The target is a bacterial ferrous iron transporter FeoA-like domain-containing protein, with this sequence: MFRNAEETGQSNIRPLSLIKAGENVKLISIAGGQQLQARMLALGLLPGTSMEVLKNRSDGPVIIIVKGSRLVLGRGMSQDIMVC

The starting antibody Fv, with its heavy (H:) and light (L:) chains each numbered sequentially, was: VH: DVQLQESGPSLVKPSQTLSLTCSVTGDFFIFSIYSWIRKFPGNRLEYMGYVNYLGEKLYNPSLKSRISITRDTSKNQYYLDLNSVTTEDTATYYCANAGTYYWGQGTLVTVSA VL: DIVLTQSPATLSVTPGNSVSLSCRASQSVEQLLHWYQQKSHESPRLLIKYLNTRMSGIPSRFRGRGRGTRFRLSINSVETEDFGMYFCQQTQNFPYTFGGGTKLEIK

This is the structural model for those sequences.
Amino acid sequence: MFRNAEETGQSNIRPLSLIKAGENVKLISIAGGQQLQARMLALGLLPGTSMEVLKNRSDGPVIIIVKGSRLVLGRGMSQDIMVC
Amino acid sequence: DVQLQESGPSLVKPSQTLSLTCSVTGDFFIFSIYSWIRKFPGNRLEYMGYVNYLGEKLYNPSLKSRISITRDTSKNQYYLDLNSVTTEDTATYYCANAGTYYWGQGTLVTVSA
Amino acid sequence: DIVLTQSPATLSVTPGNSVSLSCRASQSVEQLLHWYQQKSHESPRLLIKYLNTRMSGIPSRFRGRGRGTRFRLSINSVETEDFGMYFCQQTQNFPYTFGGGTKLEIK
């Protein structure tokens, strides 16, 4: 990957569902409609929010830490939360 | 439910700037990635680039110096400007939201003298 | 850029029969492989995201599978509404790229 960071937005954007446990990521965007975005807002998940993935098993929920609090996210929701 | 509608000229002369608008109605994707994609004759699709809600942008390197994608949050619209077009830019242009989850109907733009 | 090669270019099938469409990536795209359908006079529609997750409203006869660089879209018991173009897309590396498409047509 040889892109100049000054000329591009966020690179290597991935769904939260694919982030390994122990990694720290930043929420970039939400891939979903108004209802999903409202649910994210209610959980305190806004673009720019930093989070640490605590657990992410391939067939279970994703557990993250945001501002010291644990959040449990379903697999479907975690696919629509885009991070870098 | 979300709807996207492309608008702009269907005919542009070589060397001019192609300018298109995407209008979004229905469900709002405030924290989304706002994309432009084009489909050339012969069914080849090209992802042109995006702008996110913060105004951050990422452009296909093949279009780097010619492309600009911008957003007007007050109008729930976003825009494509493609400078210095040639006949090679003739394509159907689509806007897409939530990355590429939802697509507009597409608009054919022909570049011809 | 990651090149996606779809085969065959055209696939003729009698409704009721099953088909499998191929997409091969020039390097690993992990699970960031997606499938779109485009019928005549329509825009592309996302069918399957992230390898095997069907979008809401997509019939269970559509299934995605694969790993790394080799991917397939299966359509069990093809219905007349399934005819059209099918594209794969990768979002592992920017620029995101699409395959050249497979045209599914009536035999």

All structures and binding effects described here were predicted by computation rather than measured in a laboratory.

## Round 1: Both CDR3 loops

Together, H:Y101N and L:F94R were disfavored by the calculation. H:Tyr101 had packed against the target's Ala31 and hydrogen-bonded to its Asp80, but the shorter asparagine held neither. L:Arg94 formed a salt bridge with target Glu7 and a hydrogen bond to the Gln10 backbone, where phenylalanine had made no lasting contact. The pose also shifted, and the new polar contacts apparently did not make up for the losses.

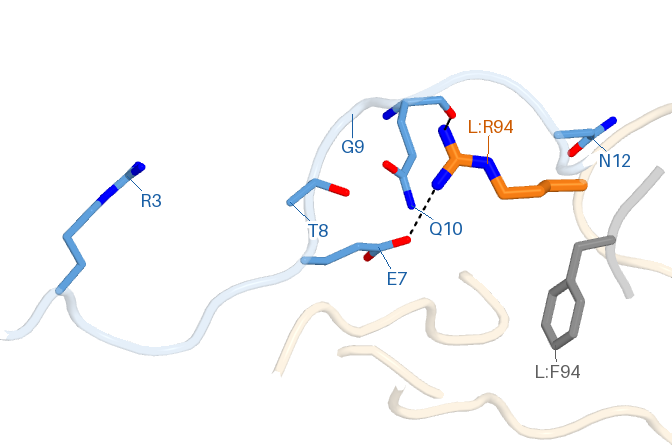
L:F94R near target Glu7, Gln10 and Asn12, with the old side chain in gray, the new one in orange and target residues in blue. Here and below, any dashes link polar atoms that lie close in one sampled model; the text counts only contacts that most of the models share.

## Round 2: CDR-H3 and CDR-L2

With H:Y101I and L:T53L, the modelled interface deteriorated. H:Ile101 only grazed target Ala31 and could not hydrogen-bond to Asp80. L:Leu53 still lay against target Gln79 but lost the threonine's hydrogen bond to it. Both edits removed a hydroxyl from a polar partner, so either could have been responsible.

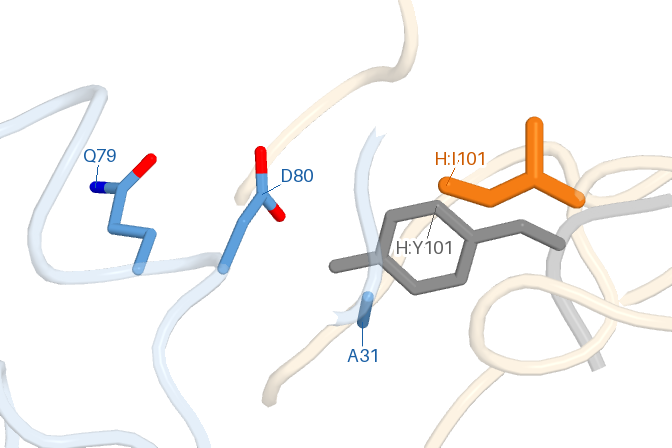
H:Y101I beside target Ala31, Gln79 and Asp80.

## Round 3: CDR-H1 and CDR-H2

A design carrying H:F31V and H:L58S was predicted to bind more weakly. H:Phe31 had nestled among target Ile30, Gln37, Leu41, Leu46 and Pro47, with a backbone-to-backbone hydrogen bond to Ile30. Valine kept only the packing on Ile30 and Pro47. H:Ser58 gave up just a faint touch on target Gly9 and Gln10, so underfilling the largely hydrophobic patch seemed the likelier cause.

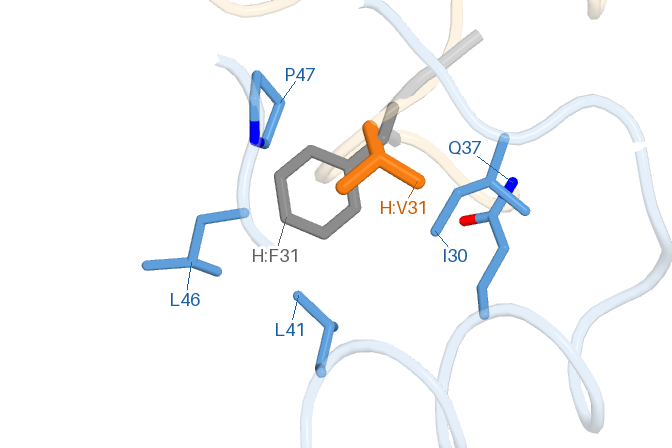
H:F31V among target Ile30, Gln37, Leu41, Leu46 and Pro47.

## Round 4: Position 28 in CDR-H1

H:F28L left predicted binding about the same, and the baseline was retained. The phenylalanine had only brushed target Gln34 and Gln37, and leucine made no steady contact. Little seemed to depend on this ring.

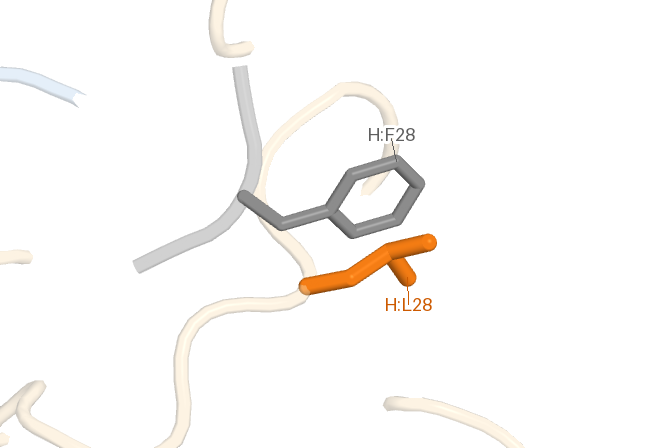
H:F28L, with no target residue close enough to be drawn.

## Round 5: CDR-H3 and CDR-L3

The combination of H:A98M and L:Q92T was predicted to destabilize the complex. H:Ala98 had packed on target Ala31, which the larger methionine scarcely reached, while L:Thr92 traded a glancing contact with target Arg14 for one with Ser11. The hydrogen bond from H:Tyr101 to Asp80 also disappeared. Methionine may have been too bulky here, though its effect was not isolated.

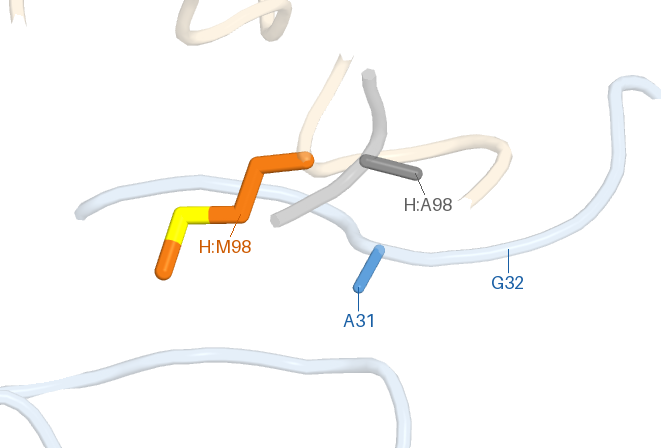
H:A98M next to target Ala31 and Gly32.

## Round 6: Position 30 in CDR-H1

The calculation disfavored H:I30M. A slight contact with target Gln37 became a backbone hydrogen bond, but the pose moved. H:Phe31 lost its backbone bond to target Ile30, and both H:Ala98 and H:Tyr101 came off Ala31. The local gain probably cost more in the surrounding fit than it was worth.

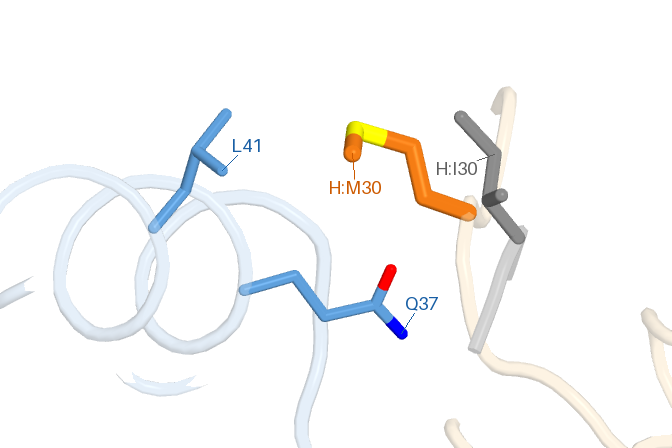
H:I30M near target Gln37 and Leu41.

## Round 7: The light-chain framework

L:K49L was predicted to bind far more weakly. Although it sat in the framework, L:Lys49 had formed a salt bridge with Asp80, in a target helix. With leucine there, no reliable binding arrangement emerged. This suggested that pairing the aspartate with a positive charge was central to the interface.

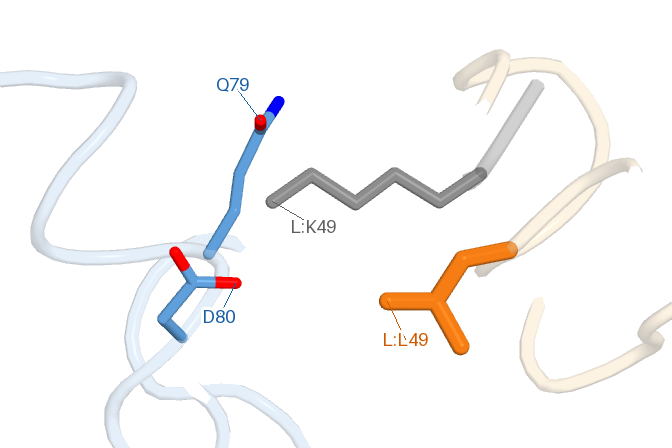
L:K49L beside target Gln79 and Asp80.

## Round 8: CDR-H3 and CDR-L3

H:Y101F with L:T91L was predicted to destabilize the complex. Phenylalanine preserved the packing on target Ala31 but lacked the hydroxyl that had bonded to Asp80. L:Leu91, like the threonine, only skimmed target Ile13. Elsewhere L:Leu32 gained packing on Arg14 and Pro15, while L:Tyr50 slipped off Gln79. Every replacement of H:Tyr101 had lost the Asp80 bond, a plausible common cause, although none was tested alone.

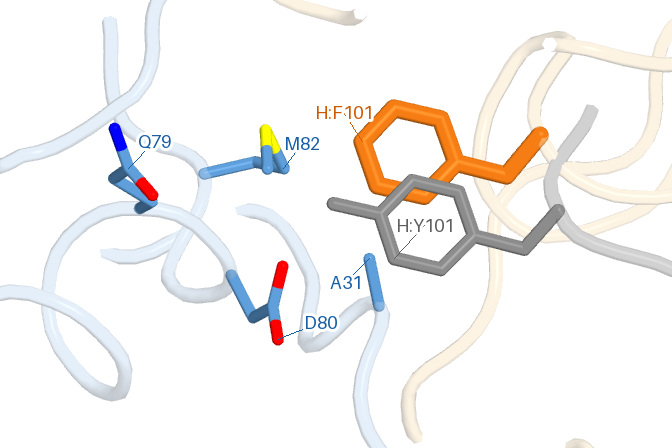
H:Y101F with target Ala31, Gln79, Asp80 and Met82.

## Round 9: Position 99 in CDR-H3

With H:G99L, the modelled interface improved, and this design became the baseline. Glycine had made no steady contact. Leucine reached lightly to Met82, on a target strand, and H:Tyr101 now packed against that methionine too. The gain probably came from covering more hydrophobic surface.

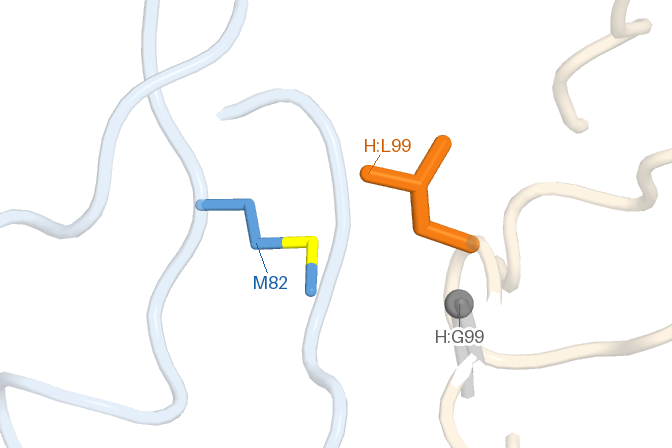
H:G99L beside target Met82.

## Round 10: CDR-H1 and CDR-L3

Adding H:S32H and L:Y96S was disfavored by the calculation. H:His32 hydrogen-bonded to target Gln37, where serine had just grazed Ser29. However, L:Ser96 lost the tyrosine's light contact with target Ile13, and H:Phe29 left Gly32 and Gly33. The contacts did not reveal which edit mattered more.

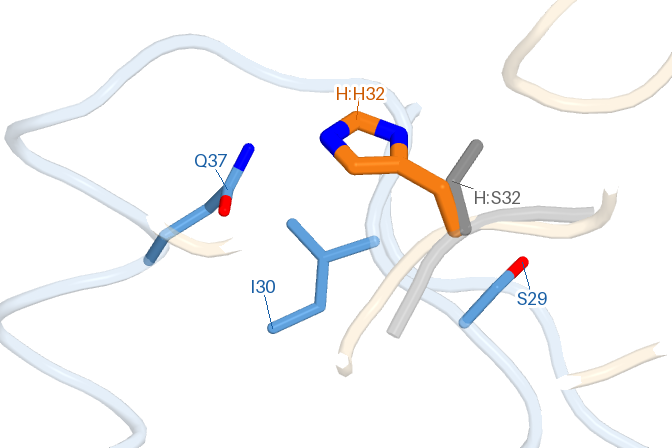
H:S32H near target Ser29, Ile30 and Gln37.

## Round 11: Neighbors in CDR-L3

The design with L:T91L and L:Q92E was predicted to bind more tightly, and both edits joined the baseline. L:Gln92 had hardly touched target Asn12, whereas glutamate formed a salt bridge and a backbone hydrogen bond with Arg14, taking over from L:Glu30 as its charge partner. L:Leu91 made only light contact with target Ile13 and Arg14, and L:Asn93 gained a hydrogen bond to Asn12. The glutamate offered the clearer explanation, but the leucine may have contributed.

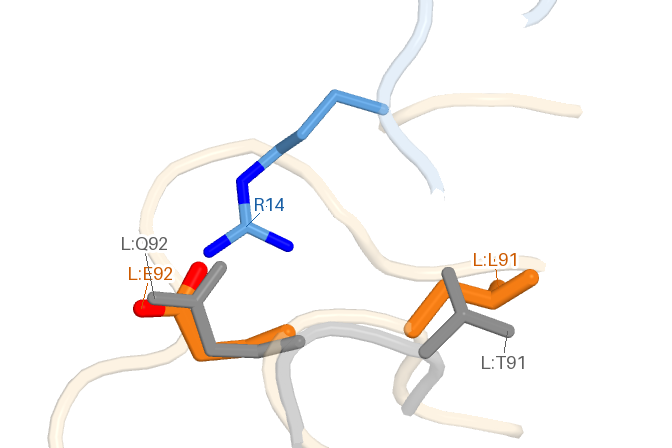
L:Q92E and L:T91L beside target Arg14.

## Round 12: Two positions in CDR-H2

H:N52T and H:L58R were together predicted to stabilize the complex, and both were carried forward. H:Thr52 packed on target Ile28, as asparagine had. H:Leu58 had merely brushed target Thr8 and Gly9, but arginine lay against Gln10 and hydrogen-bonded to Gln10, Asn12 and the Ser11 backbone. A long hydrogen-bond donor seemed well suited to this polar loop, though the edits were not tested separately.

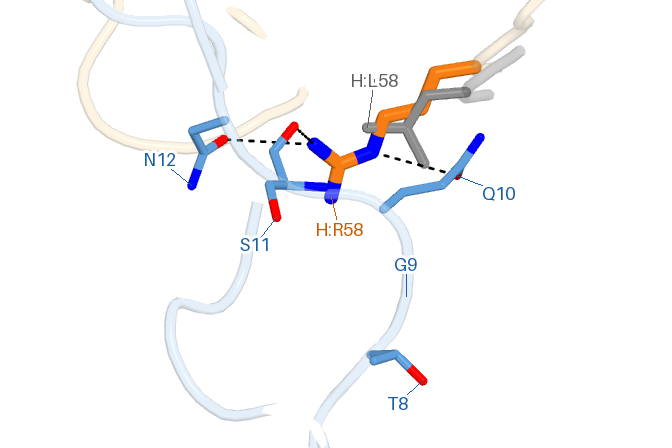
H:L58R along the target stretch from Thr8 to Asn12.

## Round 13: CDR-H1 and CDR-L3

The modelled interface deteriorated under H:I33A and L:E92Q. H:Ile33 had packed against target Ile13, Ile28 and Ser29, while alanine was left just touching Ser29. L:Gln92 kept the backbone bonds to target Asn12 and Arg14, but the salt bridge became an ordinary hydrogen bond. Lost packing, lost charge or both could explain the result.

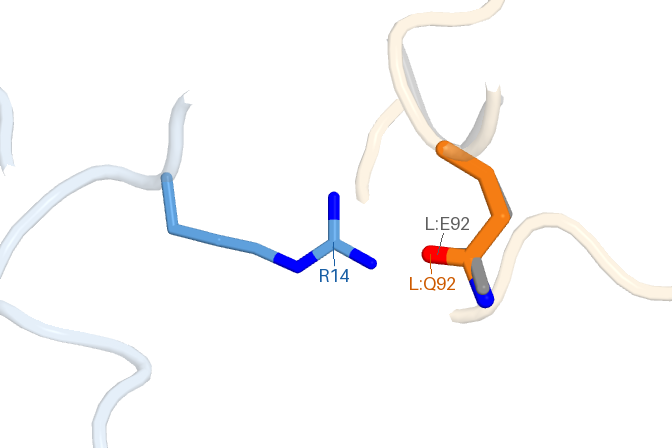
L:E92Q next to target Arg14.

## Round 14: CDR-L2 and CDR-L3

Pairing L:Y50M with L:Y96N gave a design predicted to bind more weakly. L:Met50 kept the tyrosine's packing on target Pro15 and Gln79 and also reached Leu18. L:Asn96 lost the hydrogen bond that L:Tyr96 had made to the target's Ile13 backbone, and CDR-H1 contacts rearranged. Position 96 was the more obvious suspect, although methionine may have been an imperfect substitute for a ring.

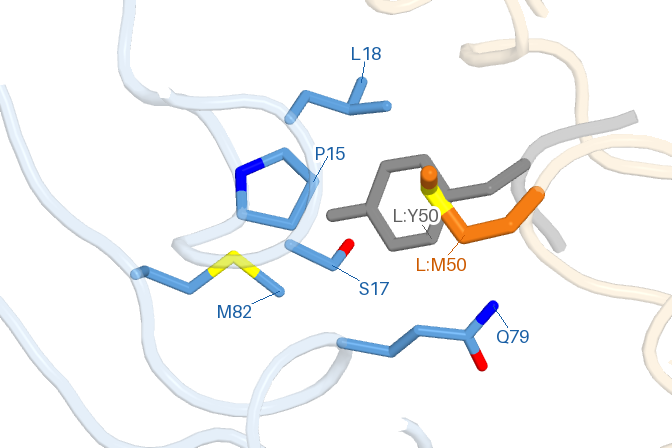
L:Y50M among target Pro15, Leu18, Gln79 and Met82.

## Round 15: Position 50 in CDR-L2

L:Y50S was strongly disfavored by the calculation. Serine lost the packing on target Pro15 and Gln79. Other contacts went too: H:Leu99 with Met82, L:Leu32 with Arg14, and the hydrogen bond from L:Thr53 to Gln79. Since methionine had preserved the local packing, bulk here appeared to support the surrounding interface.

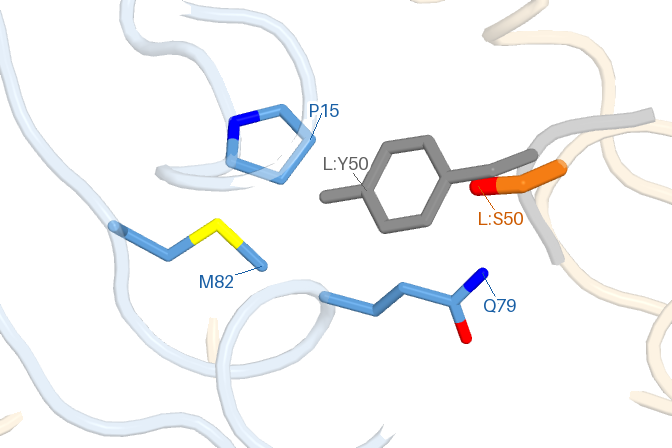
L:Y50S near target Pro15, Gln79 and Met82.

## The resulting design

The best design was the baseline from round 12, carrying H:N52T, H:L58R, H:G99L, L:T91L and L:Q92E. It was predicted to bind far more tightly than the start, with a confidently modelled interface.

Its sequence was: VH: DVQLQESGPSLVKPSQTLSLTCSVTGDFFIFSIYSWIRKFPGNRLEYMGYVTYLGEKRYNPSLKSRISITRDTSKNQYYLDLNSVTTEDTATYYCANALTYYWGQGTLVTVSA VL: DIVLTQSPATLSVTPGNSVSLSCRASQSVEQLLHWYQQKSHESPRLLIKYLNTRMSGIPSRFRGRGRGTRFRLSINSVETEDFGMYFCQQLENFPYTFGGGTKLEIK

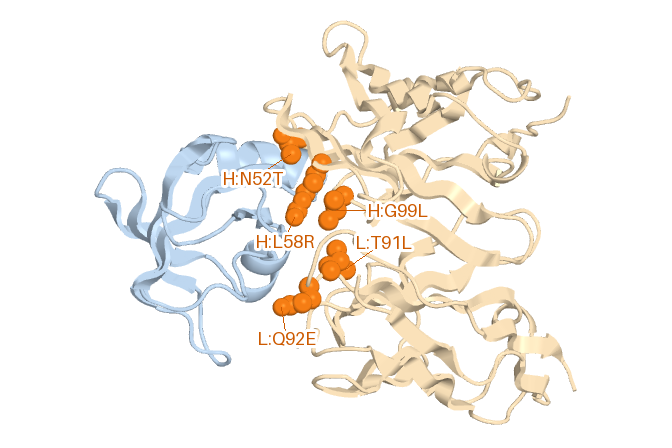
The whole final complex, with the target in pale blue, the binder in pale orange and side chains that differ from the start as orange spheres.

## What this target wants

The clearest preferences came from single edits. The predictions favored a positive charge at L:49 facing target Asp80, a large side chain such as tyrosine at L:50 over Pro15 and Gln79, and leucine rather than glycine at H:99 beside Met82.

Paired edits pointed, less decisively, to a large aromatic at H:31 against the target's Ile30, Leu46 and Pro47, and a hydrophobe at H:33 against Ile13 and Ile28. They also favored keeping H:Ala98 small and H:Tyr101 bonded to Asp80. Along the target's polar loop, they favored arginine at H:58 for Gln10 and Asn12, glutamate at L:92 for Arg14, and tyrosine at L:96 for the Ile13 backbone.

The predictions argued against shrinking well-packed side chains, removing the partners of Asp80, and gaining a polar contact at the cost of the established pose.